Side chain by side chain: a minibinder for a Streptomyces DUF2690 protein

The target was a DUF2690 domain-containing protein from Streptomyces: MAFSSTAKRAAVVAASTLALALGMTGTSHALARDGVDPNASGCSSDAFTARQAHILDRDGRTYIGVVELRYSPSCRTTWVRVQGDQPYLHGKVQRTQDYAQQECGSVDYSASLGQYYCFSPMLNDAGYTSYAFGYEVRNGVVSNEAITTIY

The starting design was a 65-residue minibinder: MEPNSAEELQQRLRALVRRGYAEGLSPEKRKKAEDVAAGKLKLTSPEQRKEMMELIFEGLEKAAR

Co-folded model of the target and the binder:
């Protein structure tokens, strides 16, 4: 009987208290597939854009990008994707029942799309509803924020 | 930005109001959403932030109908 994992976890007690503090300010992530990558899981293979909204500049008319609420019917998961002409993209998806959130990761460039993009890990959406929110921050200036409706 | 912080919720309420999605809310709820979006009402407690999340979700749900 080896408690090597238990002995290593003695230091984790302090780390667990730090994680609990972050959890108190952050997301509940108790559902299956929450935080999982949509591509690595295969869930993106049947995904479609369930809702979307344009991100506009503060003049209210100049296109910056689009925030998309993505959904996989086979996985019953959702995530955010943001696309735009510039790399300063931000986006989040939120499940409405328990406030769980996932946030866009690193912004990359797609040569095939000719666009910058980012996407988040997934939220389980089986029997739940979600929406997406997105914007650009460039030189400290926040665009007009885009918000989708619930799906 | 911190999840569901006062700043984050103000951003979402600004977006909600800009899109016309607060129009489905009761007059009292719409005014509160508009006041937070405009910075006239500050969110200083967890209860106020929870209330605002519920208003956002209701507005988005009604707009999806």
């Amino acid at each position: 009987m080896a408690f090597s994992s238990t002995a290593k976890r003695a230091a984790v007690v302090a780390a667990s208290t730090l994680a609990l503090a972050l959890g108190m300010t952050g997301t509940s992530h108790a559902l299956a597939r929450d935080g999982v990558d949509p591509n690595a899981s295969g869930c993106s293979s049947d995904a479609f854009t369930a809702r979307q909204a344009h991100i506009l500049d503060r003049d209210g008319r100049t296109y910056i990008g689009v925030v998309e609420l993505r959904y996989s019917p086979s996985c019953r998961t959702t995530w955010v994707r943001v696309q735009g002409d510039q790399p300063y993209l931000h986006g989040k998806v939120q499940r409405t029942q328990d406030y769980a959130q996932q946030e866009c990761g690193s912004v990359d460039y797609s040569a095939s799309l000719g666009q910058y993009y980012c996407f988040s890990p997934m939220l389980n959406d089986a029997g739940y509803t979600s929406y997406a929110f997105g914007y650009e921050v460039r030189n400290g200036v926040v665009s007009n924020e885009a918000i989708t409706t619930i799906y | 930005m911190e999840p569901n912080s006062a700043e984050e919720l103000q951003q979402r309420l600004r977006a909600l109001v800009r899109r016309g999605y607060a129009e489905g809310l009761s007059p009292e709820k719409r005014k509160k959403a508009e006041d937070v979006a405009a910075g006239k009402l500050k969110l200083t407690s967890p209860e106020q932030r929870k209330e605002m999340m519920e208003l956002i979700f209701e507005g988005l749900e009604k707009a999806a109908r």

The site spanned target strands bearing Lys92, Gln94, Tyr99, Gln101, Tyr131, Phe133 and Tyr135, along with a loop stretch from Val142 to Ile150. The binder's first helix reached from target Lys92 to Glu145 and Ile147, while its third helix lay against target Tyr99, Tyr131 and Ile150.

All structures and outcomes here are model predictions, not experimental results. Each variant made one substitution in the reference, meaning the best design up to that point, and was compared with it.

Changing Lys50 to Tyr, in the binder's third helix, sent computed binding sharply down. The lysine had only grazed target Tyr99, and with tyrosine the model could not place the binder reliably. So faint a contact does not explain the size of the drop.

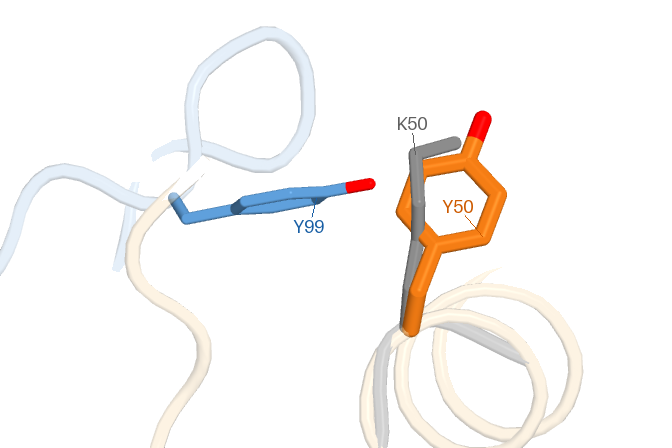
Lys50 to Tyr, overlaid on the reference pose beside target Tyr99, with the old side chain gray, the new one orange and the target blue. Here and below, any dashes link polar atoms that lie close in one sampled model; the text goes by what most predictions agree on, which may be fewer bonds.

Ala63 to Ile, near the binder's C-terminus, ranked far worse. Alanine had sat just within reach of target Thr149, and the variant had no dependable binding pose. A branched side chain may have needed more room than this spot offered.

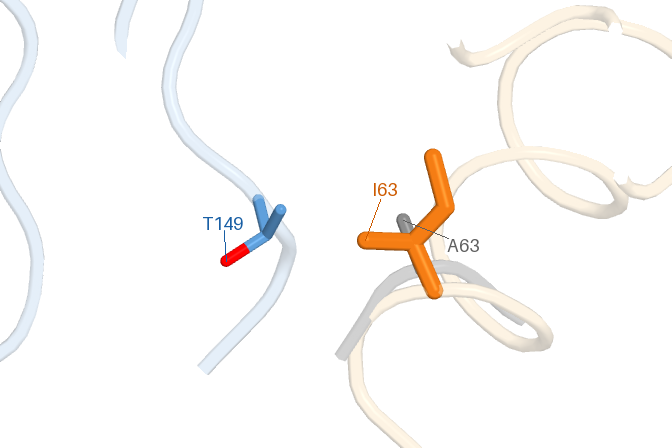
Ala63 to Ile, overlaid on the reference pose near target Thr149.

In the first helix, Glu8 to Thr made the design much less likely to bind, by the model. Glutamate had rested against target Lys92, formed a salt bridge with it and hydrogen-bonded to target Gln101. Threonine, short and uncharged, probably could not replace those interactions, and no convincing complex emerged.

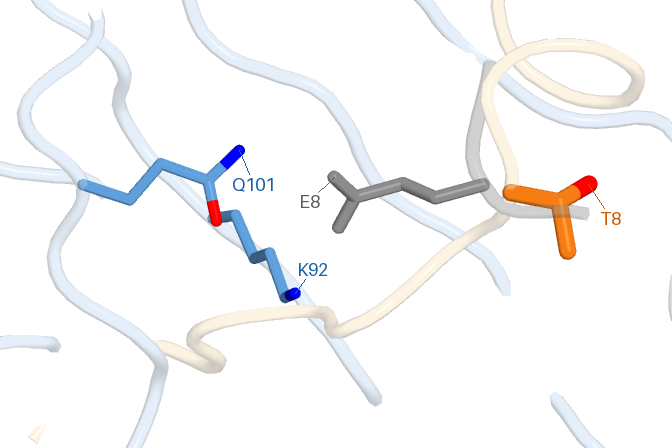
Glu8 to Thr, overlaid on the reference pose with target Lys92 and Gln101.

With Gln11 to Met, a turn along the same helix, computed binding went up. Methionine kept glutamine's packing against target Phe133 and Glu145 and added Tyr135, while binder Arg14 also came to lie against that glutamate. A flexible, nonpolar side chain plausibly suited the aromatic patch better than an amide. This variant became the reference.

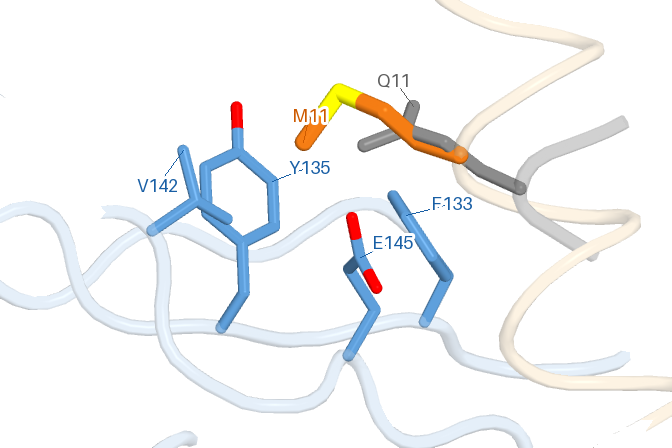
Gln11 to Met among target Phe133, Tyr135, Val142 and Glu145.

Pro46 to Val, early in the third helix, ranked better. Both residues merely brushed target Met24, but contacts appeared elsewhere: binder Pro3 met target Gly26, binder Asn4 hydrogen-bonded to the backbone of target Gly23, and binder Lys50 settled against target Tyr99. The benefit may have been indirect, with the helix adjusting once proline's rigid ring was gone. Val46 was carried forward alongside Met11.

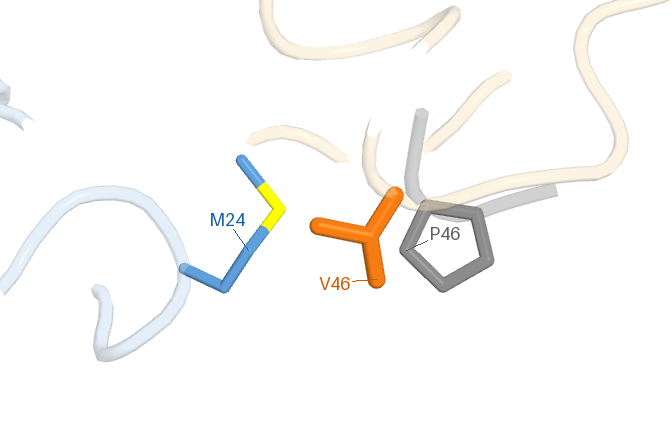
Pro46 to Val beside target Met24.

Replacing Arg19 with Gln, at the end of the first helix, was predicted to be helpful. In the reference, arginine made only glancing contact with target Ala53 and Ile147. Glutamine hydrogen-bonded to the backbone of Ile147, although binder Asn4 lost its bond to target Gly23. The shorter amide seems to have been better placed for the loop backbone, and Gln19 joined the reference.

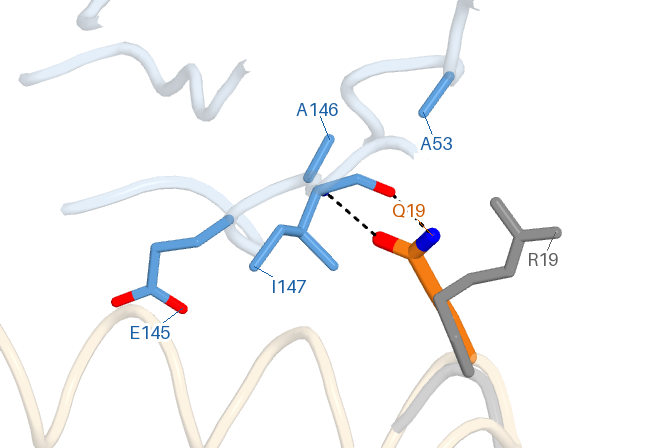
Arg19 to Gln with target Ala53, Glu145, Ala146 and Ile147.

Computed binding fell steeply with Leu60 to Gly in the third helix. Leucine had nestled against target Tyr131, Ile147, Thr149 and Ile150, whereas glycine scarcely reached the last two, and contacts along the first helix were reshuffled. Glycine probably left this largely hydrophobic patch uncovered and may also have loosened the helix.

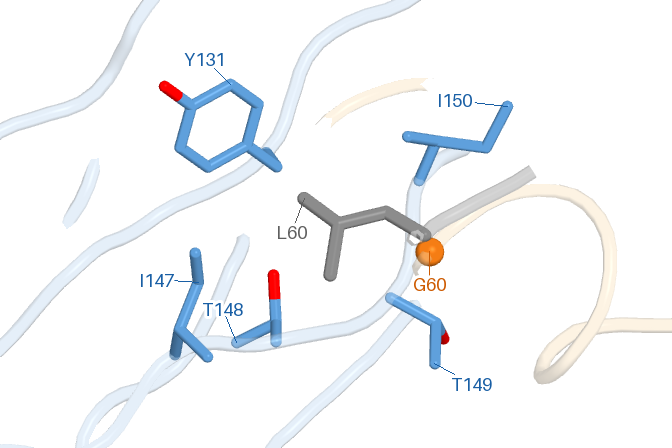
Leu60 to Gly with target Tyr131 and Ile147 through Ile150.

Next door, Glu61 to Phe ranked far worse. The ring packed against target Ile150, which glutamate had hardly reached, but binder Arg12 lost its hydrogen bond to target Gln101 and binder Arg18 left target Asn144. Added packing on one helix apparently came at the other's expense.

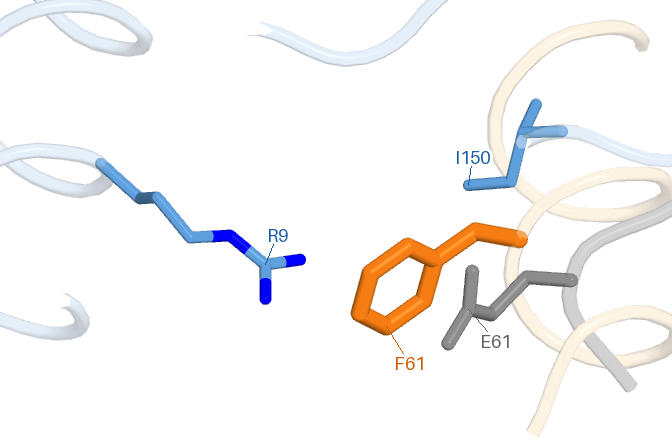
Glu61 to Phe with target Arg9 and Ile150.

Gln19 to Thr left the design less likely to bind, by the model. The hydrogen bond to the backbone of target Ile147 gave way to a faint touch. Together with the arginine result, this suggests that reach mattered here, with threonine too short and glutamine well matched.

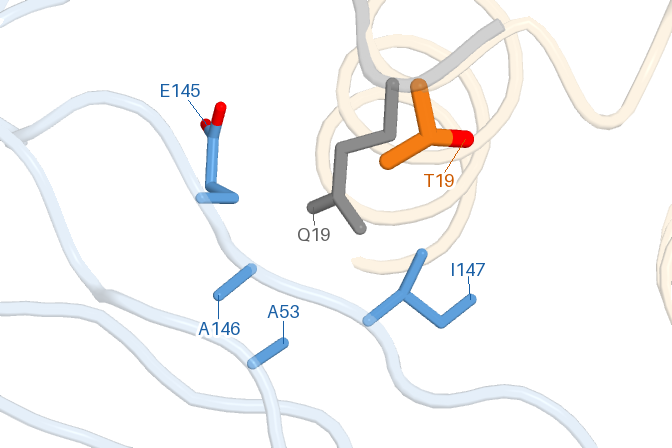
Gln19 to Thr with target Ala53, Glu145, Ala146 and Ile147.

Leu60 to Asn was predicted to be very harmful. Where leucine had covered the patch around target Tyr131 and Ile147, asparagine gave no reliable pose. It is close to leucine in size but polar, so this result and the glycine one point to a need for nonpolar bulk.

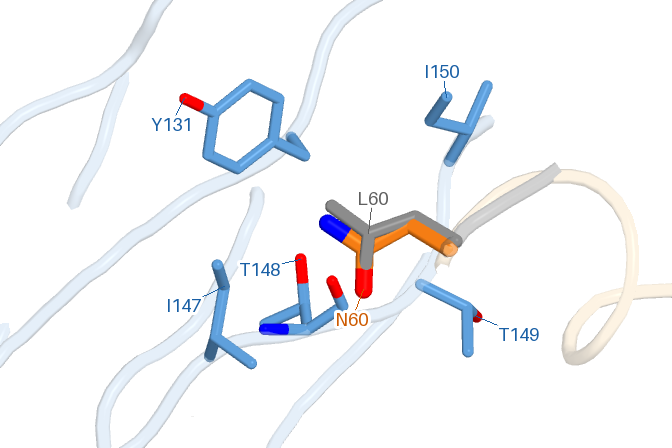
Leu60 to Asn, overlaid on the reference pose with target Tyr131 and Ile147 through Ile150.

Phe57 to Val, in the third helix, left computed binding about level. The ring had lain across target Gln94, Thr96, Tyr99 and Tyr131, and valine retained only Thr96. Binder Glu61 gained packing with target Ile150, but other contacts, including binder Glu54's hydrogen bond to target Tyr99, disappeared. The contacts do not explain why so much loss was tolerated. The reference kept Phe57.

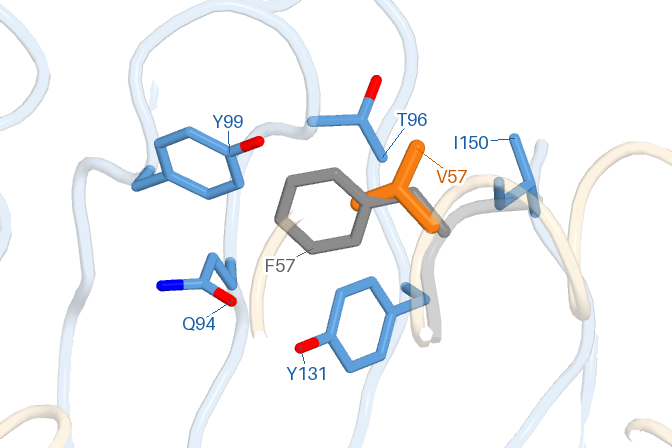
Phe57 to Val with target Gln94, Thr96, Tyr99, Tyr131 and Ile150.

The variant changing Arg49 to Tyr, in the same helix, ranked far worse. Neither side chain had a lasting contact with the target, yet the binder shifted, and its Asn4, Glu8 and Glu54 lost interactions with target Gln94, Lys92 and Tyr99, respectively. Arginine may have been supporting the binder's own structure.

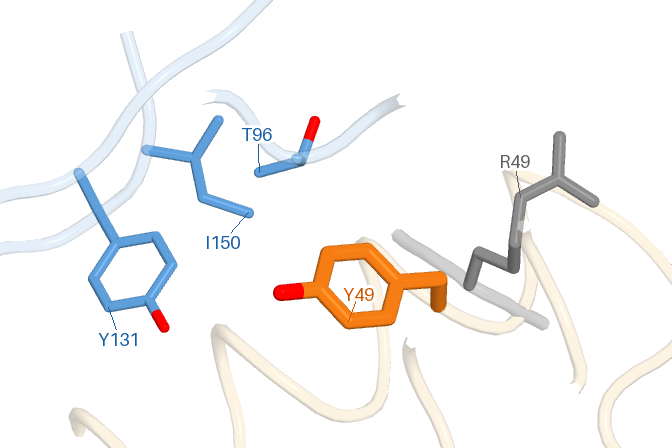
Arg49 to Tyr, with the reference binder overlaid on the new pose near target Thr96, Tyr131 and Ile150.

Shortening Glu54 to Asp was predicted to be harmless, with no real gain. Aspartate preserved this third-helix position's hydrogen bond to target Tyr99 and also packed against it, so either carboxylate seemed able to serve the tyrosine. Glu54 stayed in the reference.

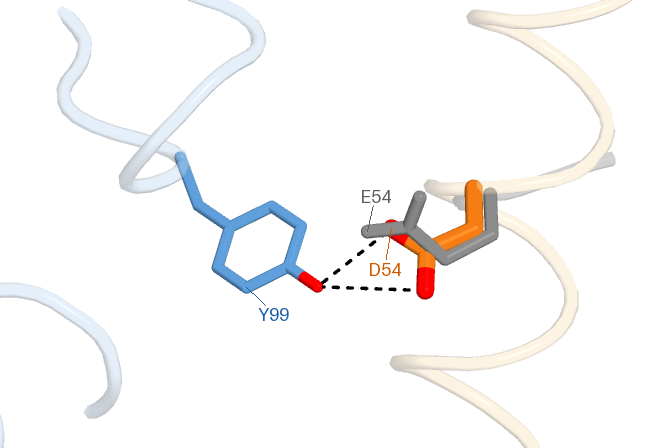
Glu54 to Asp beside target Tyr99.

Ala15 to Trp, in the first helix, drove computed binding far down. Alanine had fitted closely against target Glu145, Ala146 and Ile147, and with tryptophan the model found no trustworthy arrangement. There was probably no room for an indole where helix and loop came so close.

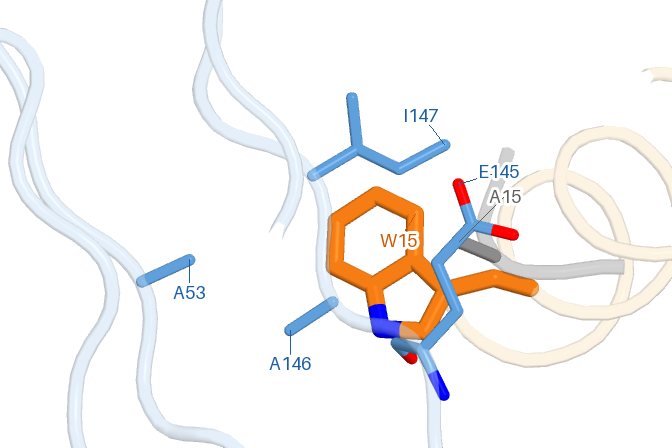
Ala15 to Trp, overlaid on the reference pose with target Ala53, Glu145, Ala146 and Ile147.

The neighboring substitution, Leu16 to Val, ranked about the same as the reference. Valine packed against target Ile147, which leucine had only skimmed, and binder Val46 made firmer contact with target Met24. Either aliphatic residue appeared adequate, and Leu16 was retained.

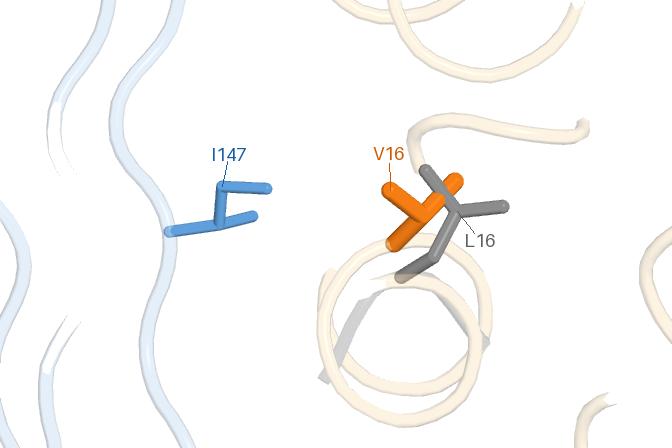
Leu16 to Val beside target Ile147.

By the model, Arg14 to Asp made binding much less likely. Arginine had extended from the first helix to lie along target Glu145 and form a salt bridge with it. Aspartate held no consistent contact, the pose moved, and binder Met11 lost its packing with the same glutamate. Reversing the charge likely turned attraction into repulsion.

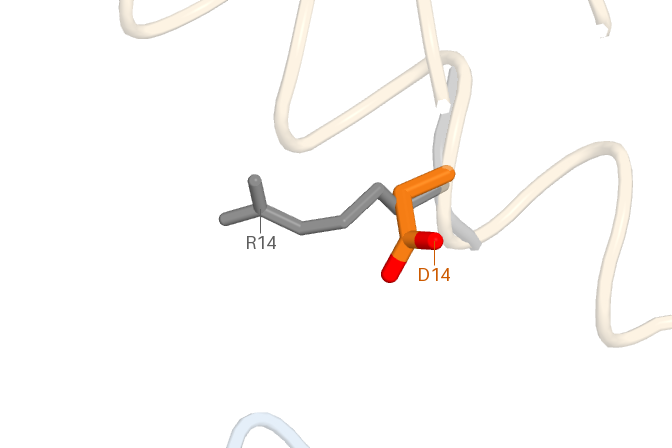
Arg14 to Asp, with the reference binder overlaid on the new pose and no target residue near enough to draw.

Trimming Arg49 to Ala was predicted to be strongly harmful. Although arginine had no stable partner on the target, the variant could not be placed with confidence. With both a large and a small replacement faring badly, the loss of arginine itself was the likelier cause, for reasons the interface contacts do not reveal.

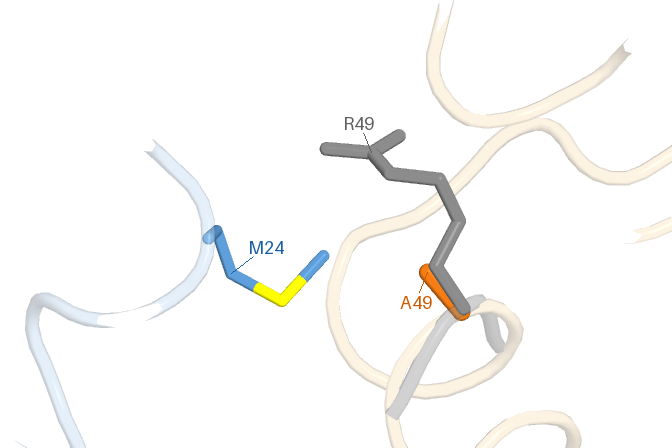
Arg49 to Ala, overlaid on the reference pose with target Met24.

Glu54 to Trp ranked far worse. The hydrogen bond to target Tyr99 dwindled to a marginal contact and the binder shifted, its Glu8 losing packing with target Lys92 and its Arg12 the bond to target Gln101. Since the Val57 variant had lost the Tyr99 bond at little cost, tryptophan's bulk or the missing charge may have mattered more.

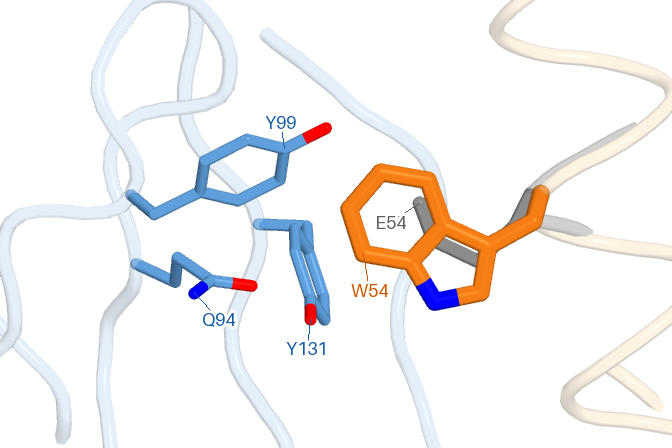
Glu54 to Trp, with the reference binder overlaid on the new pose near target Gln94, Tyr99 and Tyr131.

The best design overall combined Gln11 to Met, Pro46 to Val and Arg19 to Gln. It ranked far better than the start, and its interface was predicted with confidence.

Its sequence was: MEPNSAEELQMRLRALVRQGYAEGLSPEKRKKAEDVAAGKLKLTSVEQRKEMMELIFEGLEKAAR

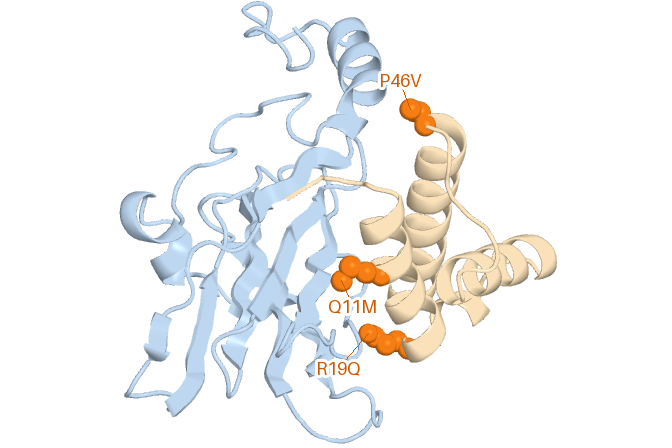
The final complex, with the target pale blue, the binder pale orange and the binder's Met11, Gln19 and Val46 side chains as orange spheres.

For this target, the predictions favor a first helix with complementary charges: binder Glu8 for target Lys92, and binder Arg14 for target Glu145. They also favor a flexible nonpolar residue at position 11 against target Phe133 and Tyr135, a small one at 15 against the loop, and glutamine at 19 to reach the backbone of target Ile147. Binder Asn4, Arg12, Arg18 and Tyr21 were part of the modelled interface too, but were never varied.

On the third helix, the predictions favor leucine at 60 over the target's hydrophobic patch, either acidic residue at 54 beside target Tyr99, and valine over proline at 46. Valine was tolerated at 57, as it was at 16. They argue against added bulk at 15, 54 or 63, aromatic replacements at 50 or 61, glycine or a polar residue at 60, and a negative charge at 14. They also favor keeping binder Arg49, even though it made no steady contact with the target.